Q: What is the target, and which sequences are we starting from?

A: The target is SdhE, a small bacterial protein that helps attach the FAD cofactor to its partner enzyme. The binder is a 65-residue minibinder.
Target sequence: MESLSTFKKRLLYQSQHRGMREMDFLLGAFGERIQRMPRSELKEFEFLLSFSDQTLYSLFFDEGPLPEGVSKSLVKEVLTFKKM
Starting binder sequence: QDRSNMSEKDYKIALDKVLKIAKKEKKKNGKVTKKTFEDAYKSNGMPLFEKRHKKFIKFLIKYFN

The two are predicted to dock like this:
């Protein structure tokens, strides 16, 4: 089992290194939240990150469909996350 | 082939400049507007990506305000 620390570092890297700048901005900005996430939520985020930039761009910015198995509450949290 | 050949690397650089402009304007004026982003995109050579940035700008206005 991957350690929680290693898991967080890997997901942070993956969220910051997307093919589209809009995606790495949105998902990378969420990186501060990643640090406070338990393993179960990190697994939900990992699954979200497994989708293509095109799918995620449509989901987040073009009213695209929610893929099966993607947490709707996680999507909303990503879209509304702001640094305090 | 004209503007369609802007690489994603160049797009990332240009968008980073747009985001810095928006952060500065929010700090200075307390808010950003649609015009903030449209002007910034245009001055960074991105009007050819209108469909792409138009959808993202709606998010950015909410993000920065």
């Amino acid at each position: 089992m991957e350690s929680l620390s290693t898991f967080k570092k890997r997901l942070l890297y993956q969220s910051q290194h997307r093919g589209m700048r809009e995606m790495d901005f949105l998902l990378g900005a969420f990186g501060e939240r990643i640090q406070r996430m338990p393993r179960s939520e990190l697994k939900e985020f990992e699954f979200l990150l497994s989708f293509s930039d095109q799918t995620l761009y449509s989901l987040f910015f073009d009213e695209g469909p929610l893929p099966e198995g993607v947490s709707k509450s996680l999507v909303k949290e990503v879209l509304t996350f702001k640094k305090m | 082939q004209d503007r369609s050949n802007m690489s994603e690397k160049d797009y990332k650089i240009a968008l980073d400049k747009v985001l810095k402009i928006a952060k500065k304007e929010k700090k200075k004026n307390g808010k950003v507007t649609k015009k903030t982003f449209e002007d910034a995109y245009k001055s960074n050579g991105m009007p050819l990506f209108e469909k792409r940035h138009k959808k993202f700008i709606k998010f950015l206005i909410k993000y920065f305000n």

Q: What does the site on the target look like?

A: It has a greasy centre, made by the target's F25, L26, A29, F61 and L79, with charge around it: R21, E22 and D24 on one side, D62 and E63 on another, K82 and K83 at the far end. The binder lays two helices across it. Helix 1 brings E8, Y11, K12, L15, D16 and L19; helix 3 brings R52, K55, F56, F59, L60 and Y63. Every structure and every verdict on binding here is computed from predicted models, not measured at the bench.

Q: Take the first design, L60Q + Y63F. Both residues sit late in helix 3, and in the parent both touch the target's F25. Characterise the effect on binding.

A: Binding is predicted to suffer badly, so the parent stays. The model no longer settles on a trustworthy arrangement, so there are no new contacts to read. A likely factor is Q60, which puts a polar side chain where a greasy one met F25, but the two changes are not separated.

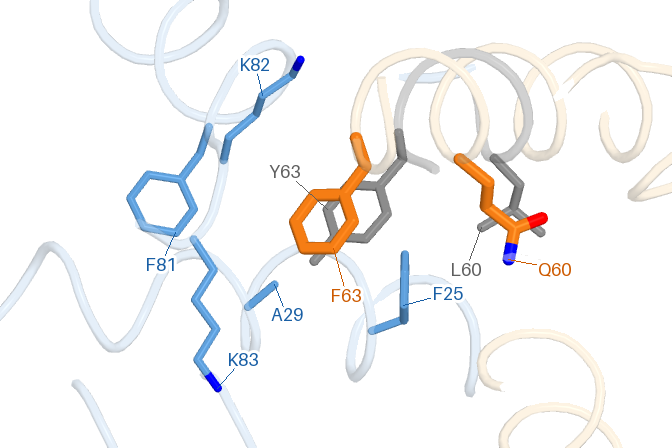
L60Q and Y63F in the binder, old side chains gray and new ones orange, with the target's F25, A29, F81, K82 and K83 in blue. The close-ups each come from a single predicted structure, whose polar contacts are dashed; only those that persist from model to model count as bonds in the text.

Q: Next is F59Y + K62F, also in helix 3. F59 lies in the greasy centre, and K62 only just reaches the target's K82. How is the favourability of binding affected?

A: It is predicted to go up, and this design becomes the parent. Y59 keeps all of F59's contacts, with the target's F25, L26, F61 and L79. F62 now lies against T80, F81 and K82. A plausible reason is that a positive charge near the target's lysine gives way to a greasy ring with more to touch, though the pair is only tested together.

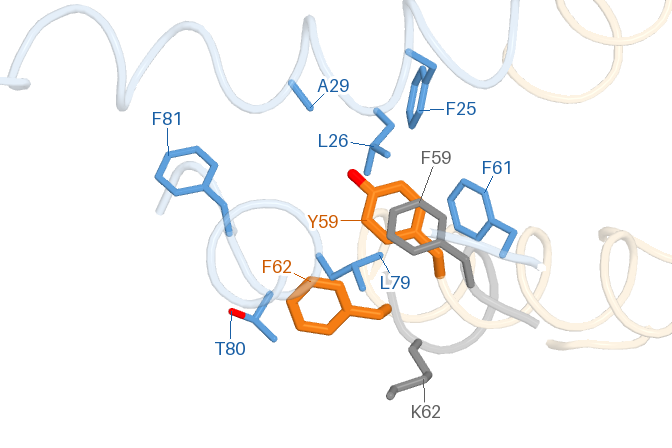
F59Y and K62F in the binder, with the target's F25, L26, A29, F61, L79, T80 and F81.

Q: If Y59W + L60F went into that parent, would the complex be more or less stable?

A: Much less stable, by prediction, and the parent is kept. W59 holds Y59's contacts and adds the target's A29, but F60 hardly meets F25. Y63 and F64 leave F25 too, with Y63 moving to F81, K82 and K83. The larger rings probably crowd this part of the helix, though which one matters more is unknown.

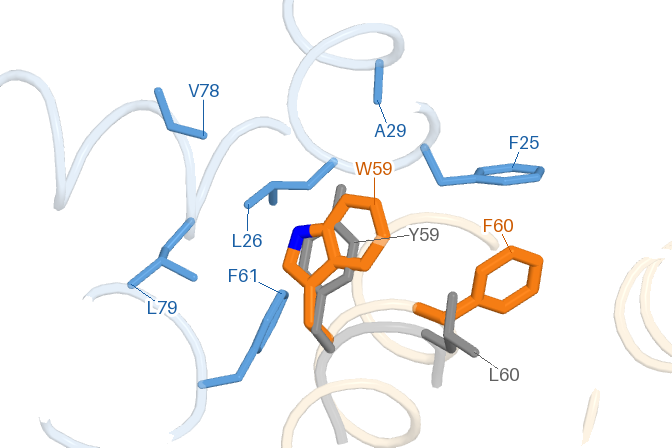
Y59W and L60F in the binder, with the target's F25, L26, A29, F61, V78 and L79.

Q: Now Q1P + H53T. Q1 is in the loop at the start and touches nothing steadily; H53, in helix 3, only grazes the target's Y57. Does this pair leave the affinity intact?

A: No, affinity is predicted to increase, and this is the new parent. The contacts don't explain why: P1 still touches nothing and T53 still only grazes Y57. Elsewhere, K12's side chain gains a hydrogen bond to the backbone of the target's R18, while Y11 loses its packing on E22 and F62 its packing on F81.

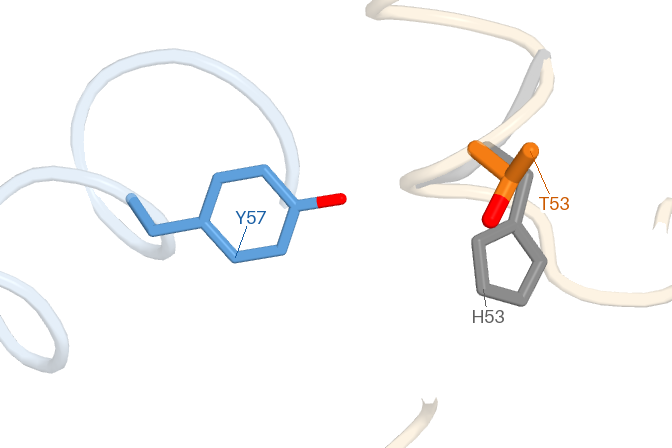
H53T in the binder, with the target's Y57.

Q: The next design is L19M + Y63N. L19, in helix 1, and Y63, in helix 3, both touch the target's F25. Does the pair reduce binding?

A: Yes, it is predicted to reduce it, so the parent stands. M19 still touches F25. N63 gives up F25 and A29 for a side-chain hydrogen bond to the backbone of F81. Losing an aromatic ring from a greasy spot is a reasonable suspect, but L19M may share the blame.

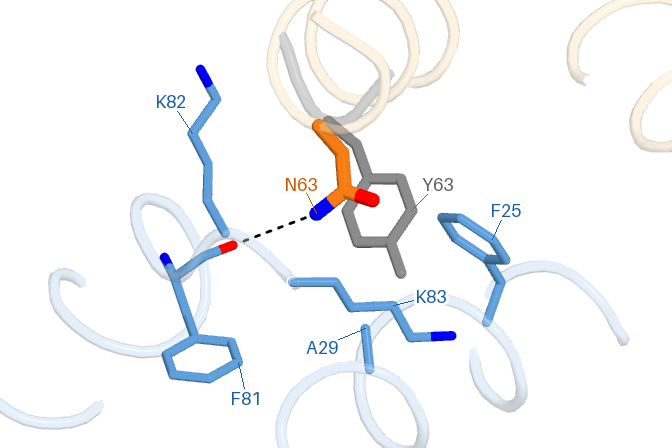
Y63N in the binder, with the target's F25, A29, F81, K82 and K83.

Q: Consider K12Q + L19I, both in helix 1. K12 lies over the target's R21, and its side chain hydrogen-bonds to the backbone of R18 and G19. Characterise the effect.

A: Binding is predicted to suffer, and the parent stays. Q12 packs on M20 and R21 and bonds to R21's backbone instead; I19 keeps F25 and adds R21. Two links to the target's E22 vanish, R3's salt bridge and Y11's hydrogen bond, although R52 gains a salt bridge there. One possible cost is the loss of K12's positive charge close to the target's acidic D24.

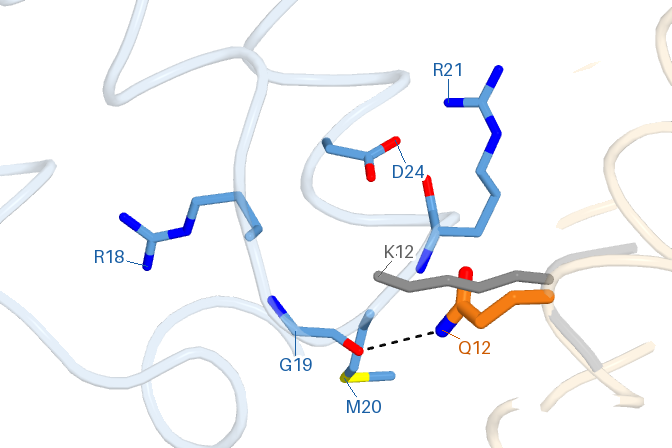
K12Q in the binder, with the target's R18, G19, M20, R21 and D24.

Q: What does L19Q + K55R do to the favourability of binding? In the parent, K55 in helix 3 packs on the target's F61 and pairs with E63.

A: It is predicted to go down steeply, and the parent is unchanged. Q19 still touches F25, but as a polar side chain against a greasy one. R55 keeps F61 yet loses the salt bridge with E63, despite carrying the same charge as lysine. Either could contribute.

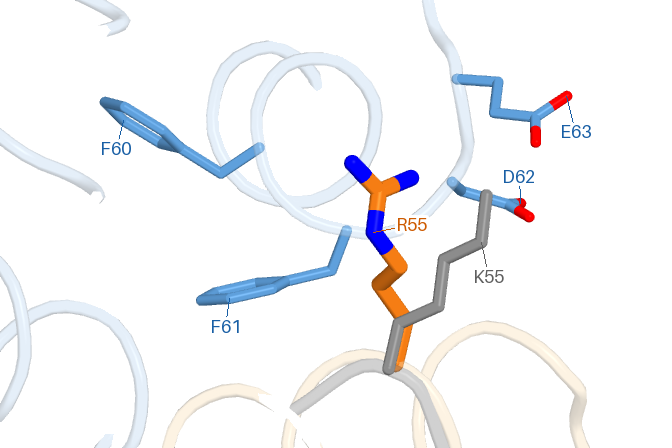
K55R in the binder, with the target's F60, F61, D62 and E63.

Q: And L19V + F56M? F56, in helix 3, packs on the target's E22 and F61. More or less stable?

A: Much less stable, by prediction, so the parent holds. The contacts themselves look healthy: V19 keeps F25, and M56 keeps both its partners and adds F25. The loss may lie in a smaller side chain at 19 and a missing ring at 56, which a list of contacts would not show.

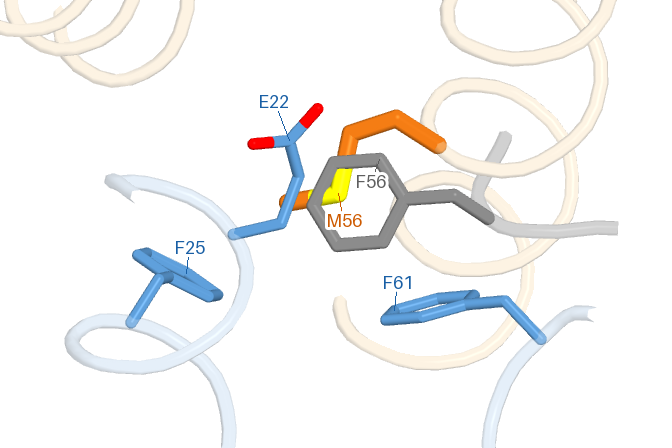
F56M in the binder, with the target's E22, F25 and F61.

Q: Does D2K + F56L leave affinity intact? D2 is in the opening loop, just grazing the target's Y57.

A: No, affinity is predicted to drop sharply, and the parent remains. K2 touches nothing steadily, while L56 still packs on E22 and F61. K12 loses its bond to R18's backbone. Leucine is greasy but not aromatic, which may matter at 56; D2K is not ruled out.

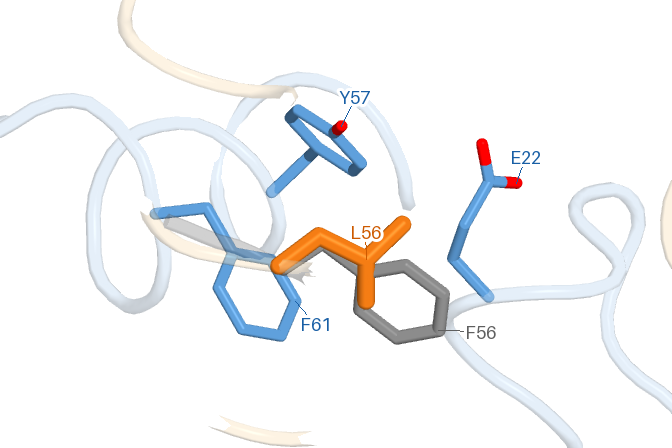
F56L in the binder, with the target's E22, Y57 and F61.

Q: Does E8Q + Y59H reduce binding? E8, in helix 1, barely reaches the target's G19 and M20.

A: Yes, it is predicted to reduce it, and the parent stays. Q8 gains a side-chain hydrogen bond to G19's backbone. H59 gains one to L79's backbone but loses its contact with F25. Histidine is smaller and more polar than tyrosine, so it probably suits the greasy centre less well.

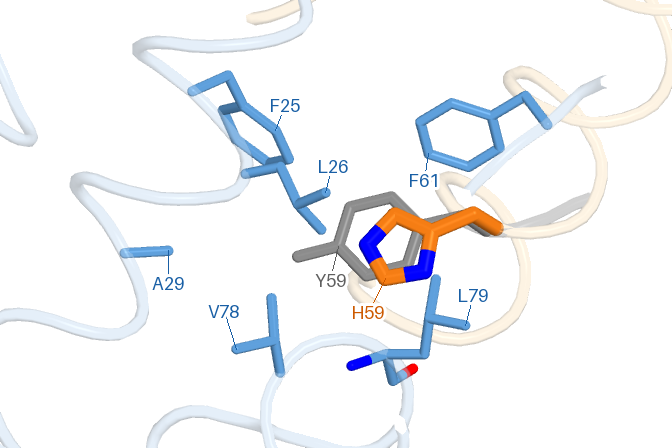
Y59H in the binder, with the target's F25, L26, A29, F61, V78 and L79.

Q: F56L comes up again, now with R52K. R52, in helix 3, packs on the target's Y57, F61 and D62. Characterise the effect.

A: Binding is predicted to suffer badly, and the parent is kept. K52 and L56 each keep all the packing of the residue they replace; the one listed loss is K12's bond to R18's backbone. Contacts alone don't account for so large a fall, though a missing ring at 56 is again a candidate.

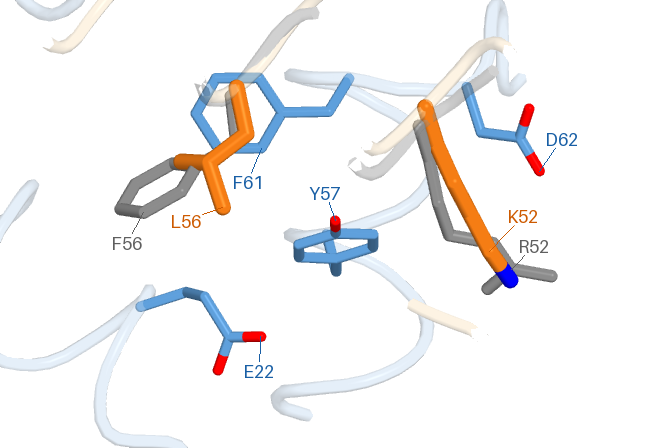
R52K and F56L in the binder, with the target's E22, Y57, F61 and D62.

Q: How does D2S + D16E affect favourability? D16, in helix 1, packs on the target's R21 and forms a salt bridge with it.

A: It is predicted to be about unaffected, so the parent stays. E16 keeps the salt bridge but not the packing, and R3 gains contact with E22 and Y57. The preserved negative charge opposite R21 fits a neutral result.

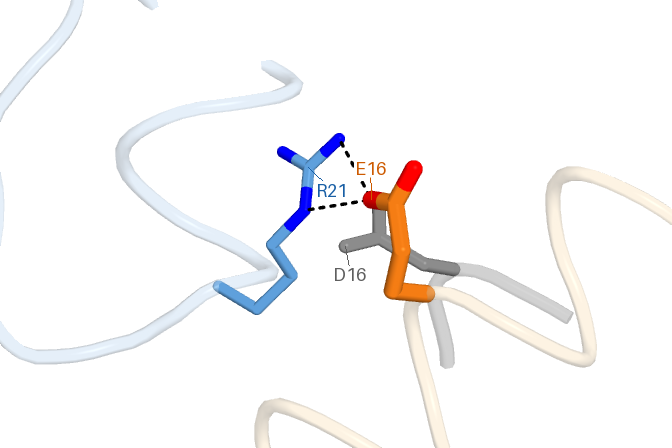
D16E in the binder, with the target's R21.

Q: Would K55Y + L60F make the complex more or less stable?

A: Much less stable, by prediction, and the parent stands. Y55 packs on the target's Y57 and F61 and bonds to F61's backbone, but the salt bridge with E63 is gone. F60 does keep F25 this time, while Y59 loses L79. The missing positive charge at 55 is a likely cost, with the bulkier ring at 60 another.

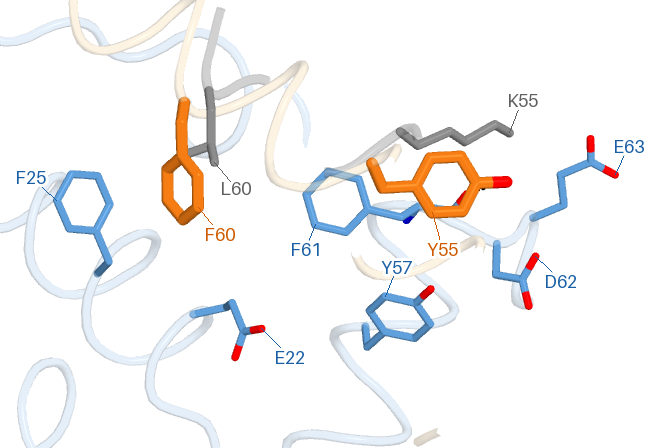
K55Y and L60F in the binder, with the target's E22, F25, Y57, F61, D62 and E63.

Q: Does K12I + D16P, in helix 1, leave affinity intact?

A: No, affinity is predicted to drop sharply, leaving the parent in place. The model finds no dependable placement for either residue. Proline tends to break helices, and both changes remove a charge that faces an oppositely charged target residue, so several causes are possible.

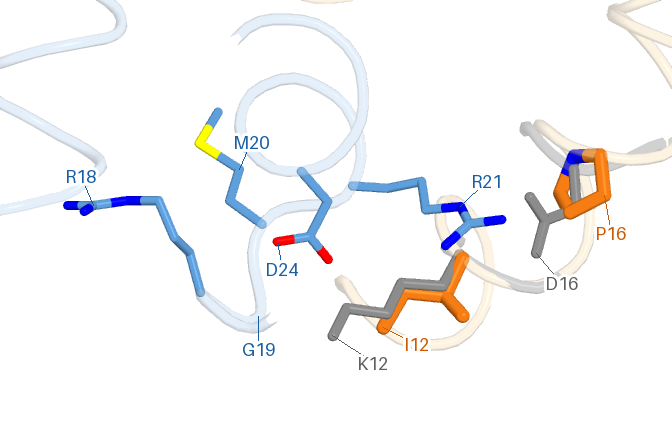
K12I and D16P in the binder, with the target's R18, G19, M20, R21 and D24.

Q: Does D2P + R52S reduce binding?

A: No, it is predicted to increase it, and this design becomes the parent. S52 still packs on the target's Y57, F61 and D62, and adds a hydrogen bond to Y57. P2 touches nothing steadily, but R3 now packs on E22 and Y57, and K12 trades its bond to R18 for a salt bridge with D24. The new polar links may help; R3's packing alone seems a weak explanation, since it also appears with D2S + D16E, where binding holds level.

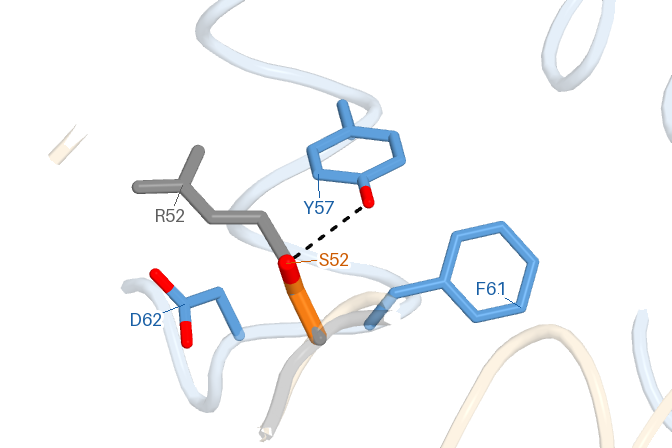
R52S in the binder, with the target's Y57, F61 and D62.

Q: The last design is L19Y + F56L, made in that new parent. Characterise the effect.

A: Binding is predicted to suffer badly, and the parent stays. Y19 keeps F25, and L56 keeps E22 and F61. Away from the changes, R3 loses M20 and E22, and K12 loses its salt bridge with D24. Y19's extra bulk and polarity, or the ring lost at 56, could be responsible.

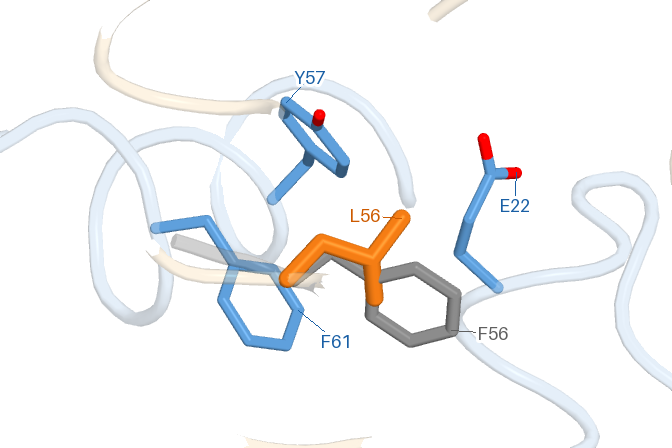
F56L in the binder, with the target's E22, Y57 and F61.

Q: So which design comes out on top?

A: The one carrying Q1P, D2P, R52S, H53T, F59Y and K62F, predicted to bind far better than the starting design.
Final binder sequence: PPRSNMSEKDYKIALDKVLKIAKKEKKKNGKVTKKTFEDAYKSNGMPLFEKSTKKFIKYLIFYFN

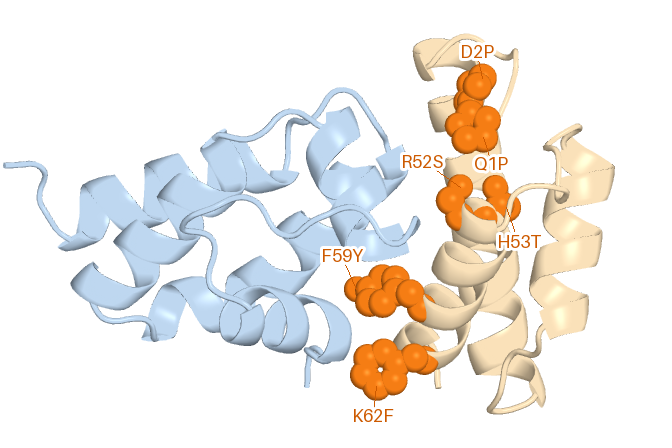
The whole final complex, target pale blue and binder pale orange, with the side chains that differ from the start as orange spheres.

Q: What does this target want from a binder?

A: The predictions favor a greasy core ringed by matched charges. Against the target's F25, they favor leucine at 19 and 60: every replacement tried at either falls, though always alongside another change. Position 59 favors tyrosine, with tryptophan and histidine both in losing pairs. Position 56 favors phenylalanine; leucine sits in three sharply worse designs and methionine in one, never alone. Tyrosine at 63 is also best kept, and phenylalanine at 62 looks better than lysine beside the target's K82.

Around that core, they favor lysine at 12 near D24, an acid at 16 facing R21, and lysine at 55 for E63, where even arginine loses the salt bridge. Position 52 is more open, since serine does well there in a pair. What to avoid, on these predictions, is polar or oversized side chains against F25, lost charges at 12 or 55, and proline within helix 1. Because changes nearly always come in pairs, these are leanings, and single changes would test them best.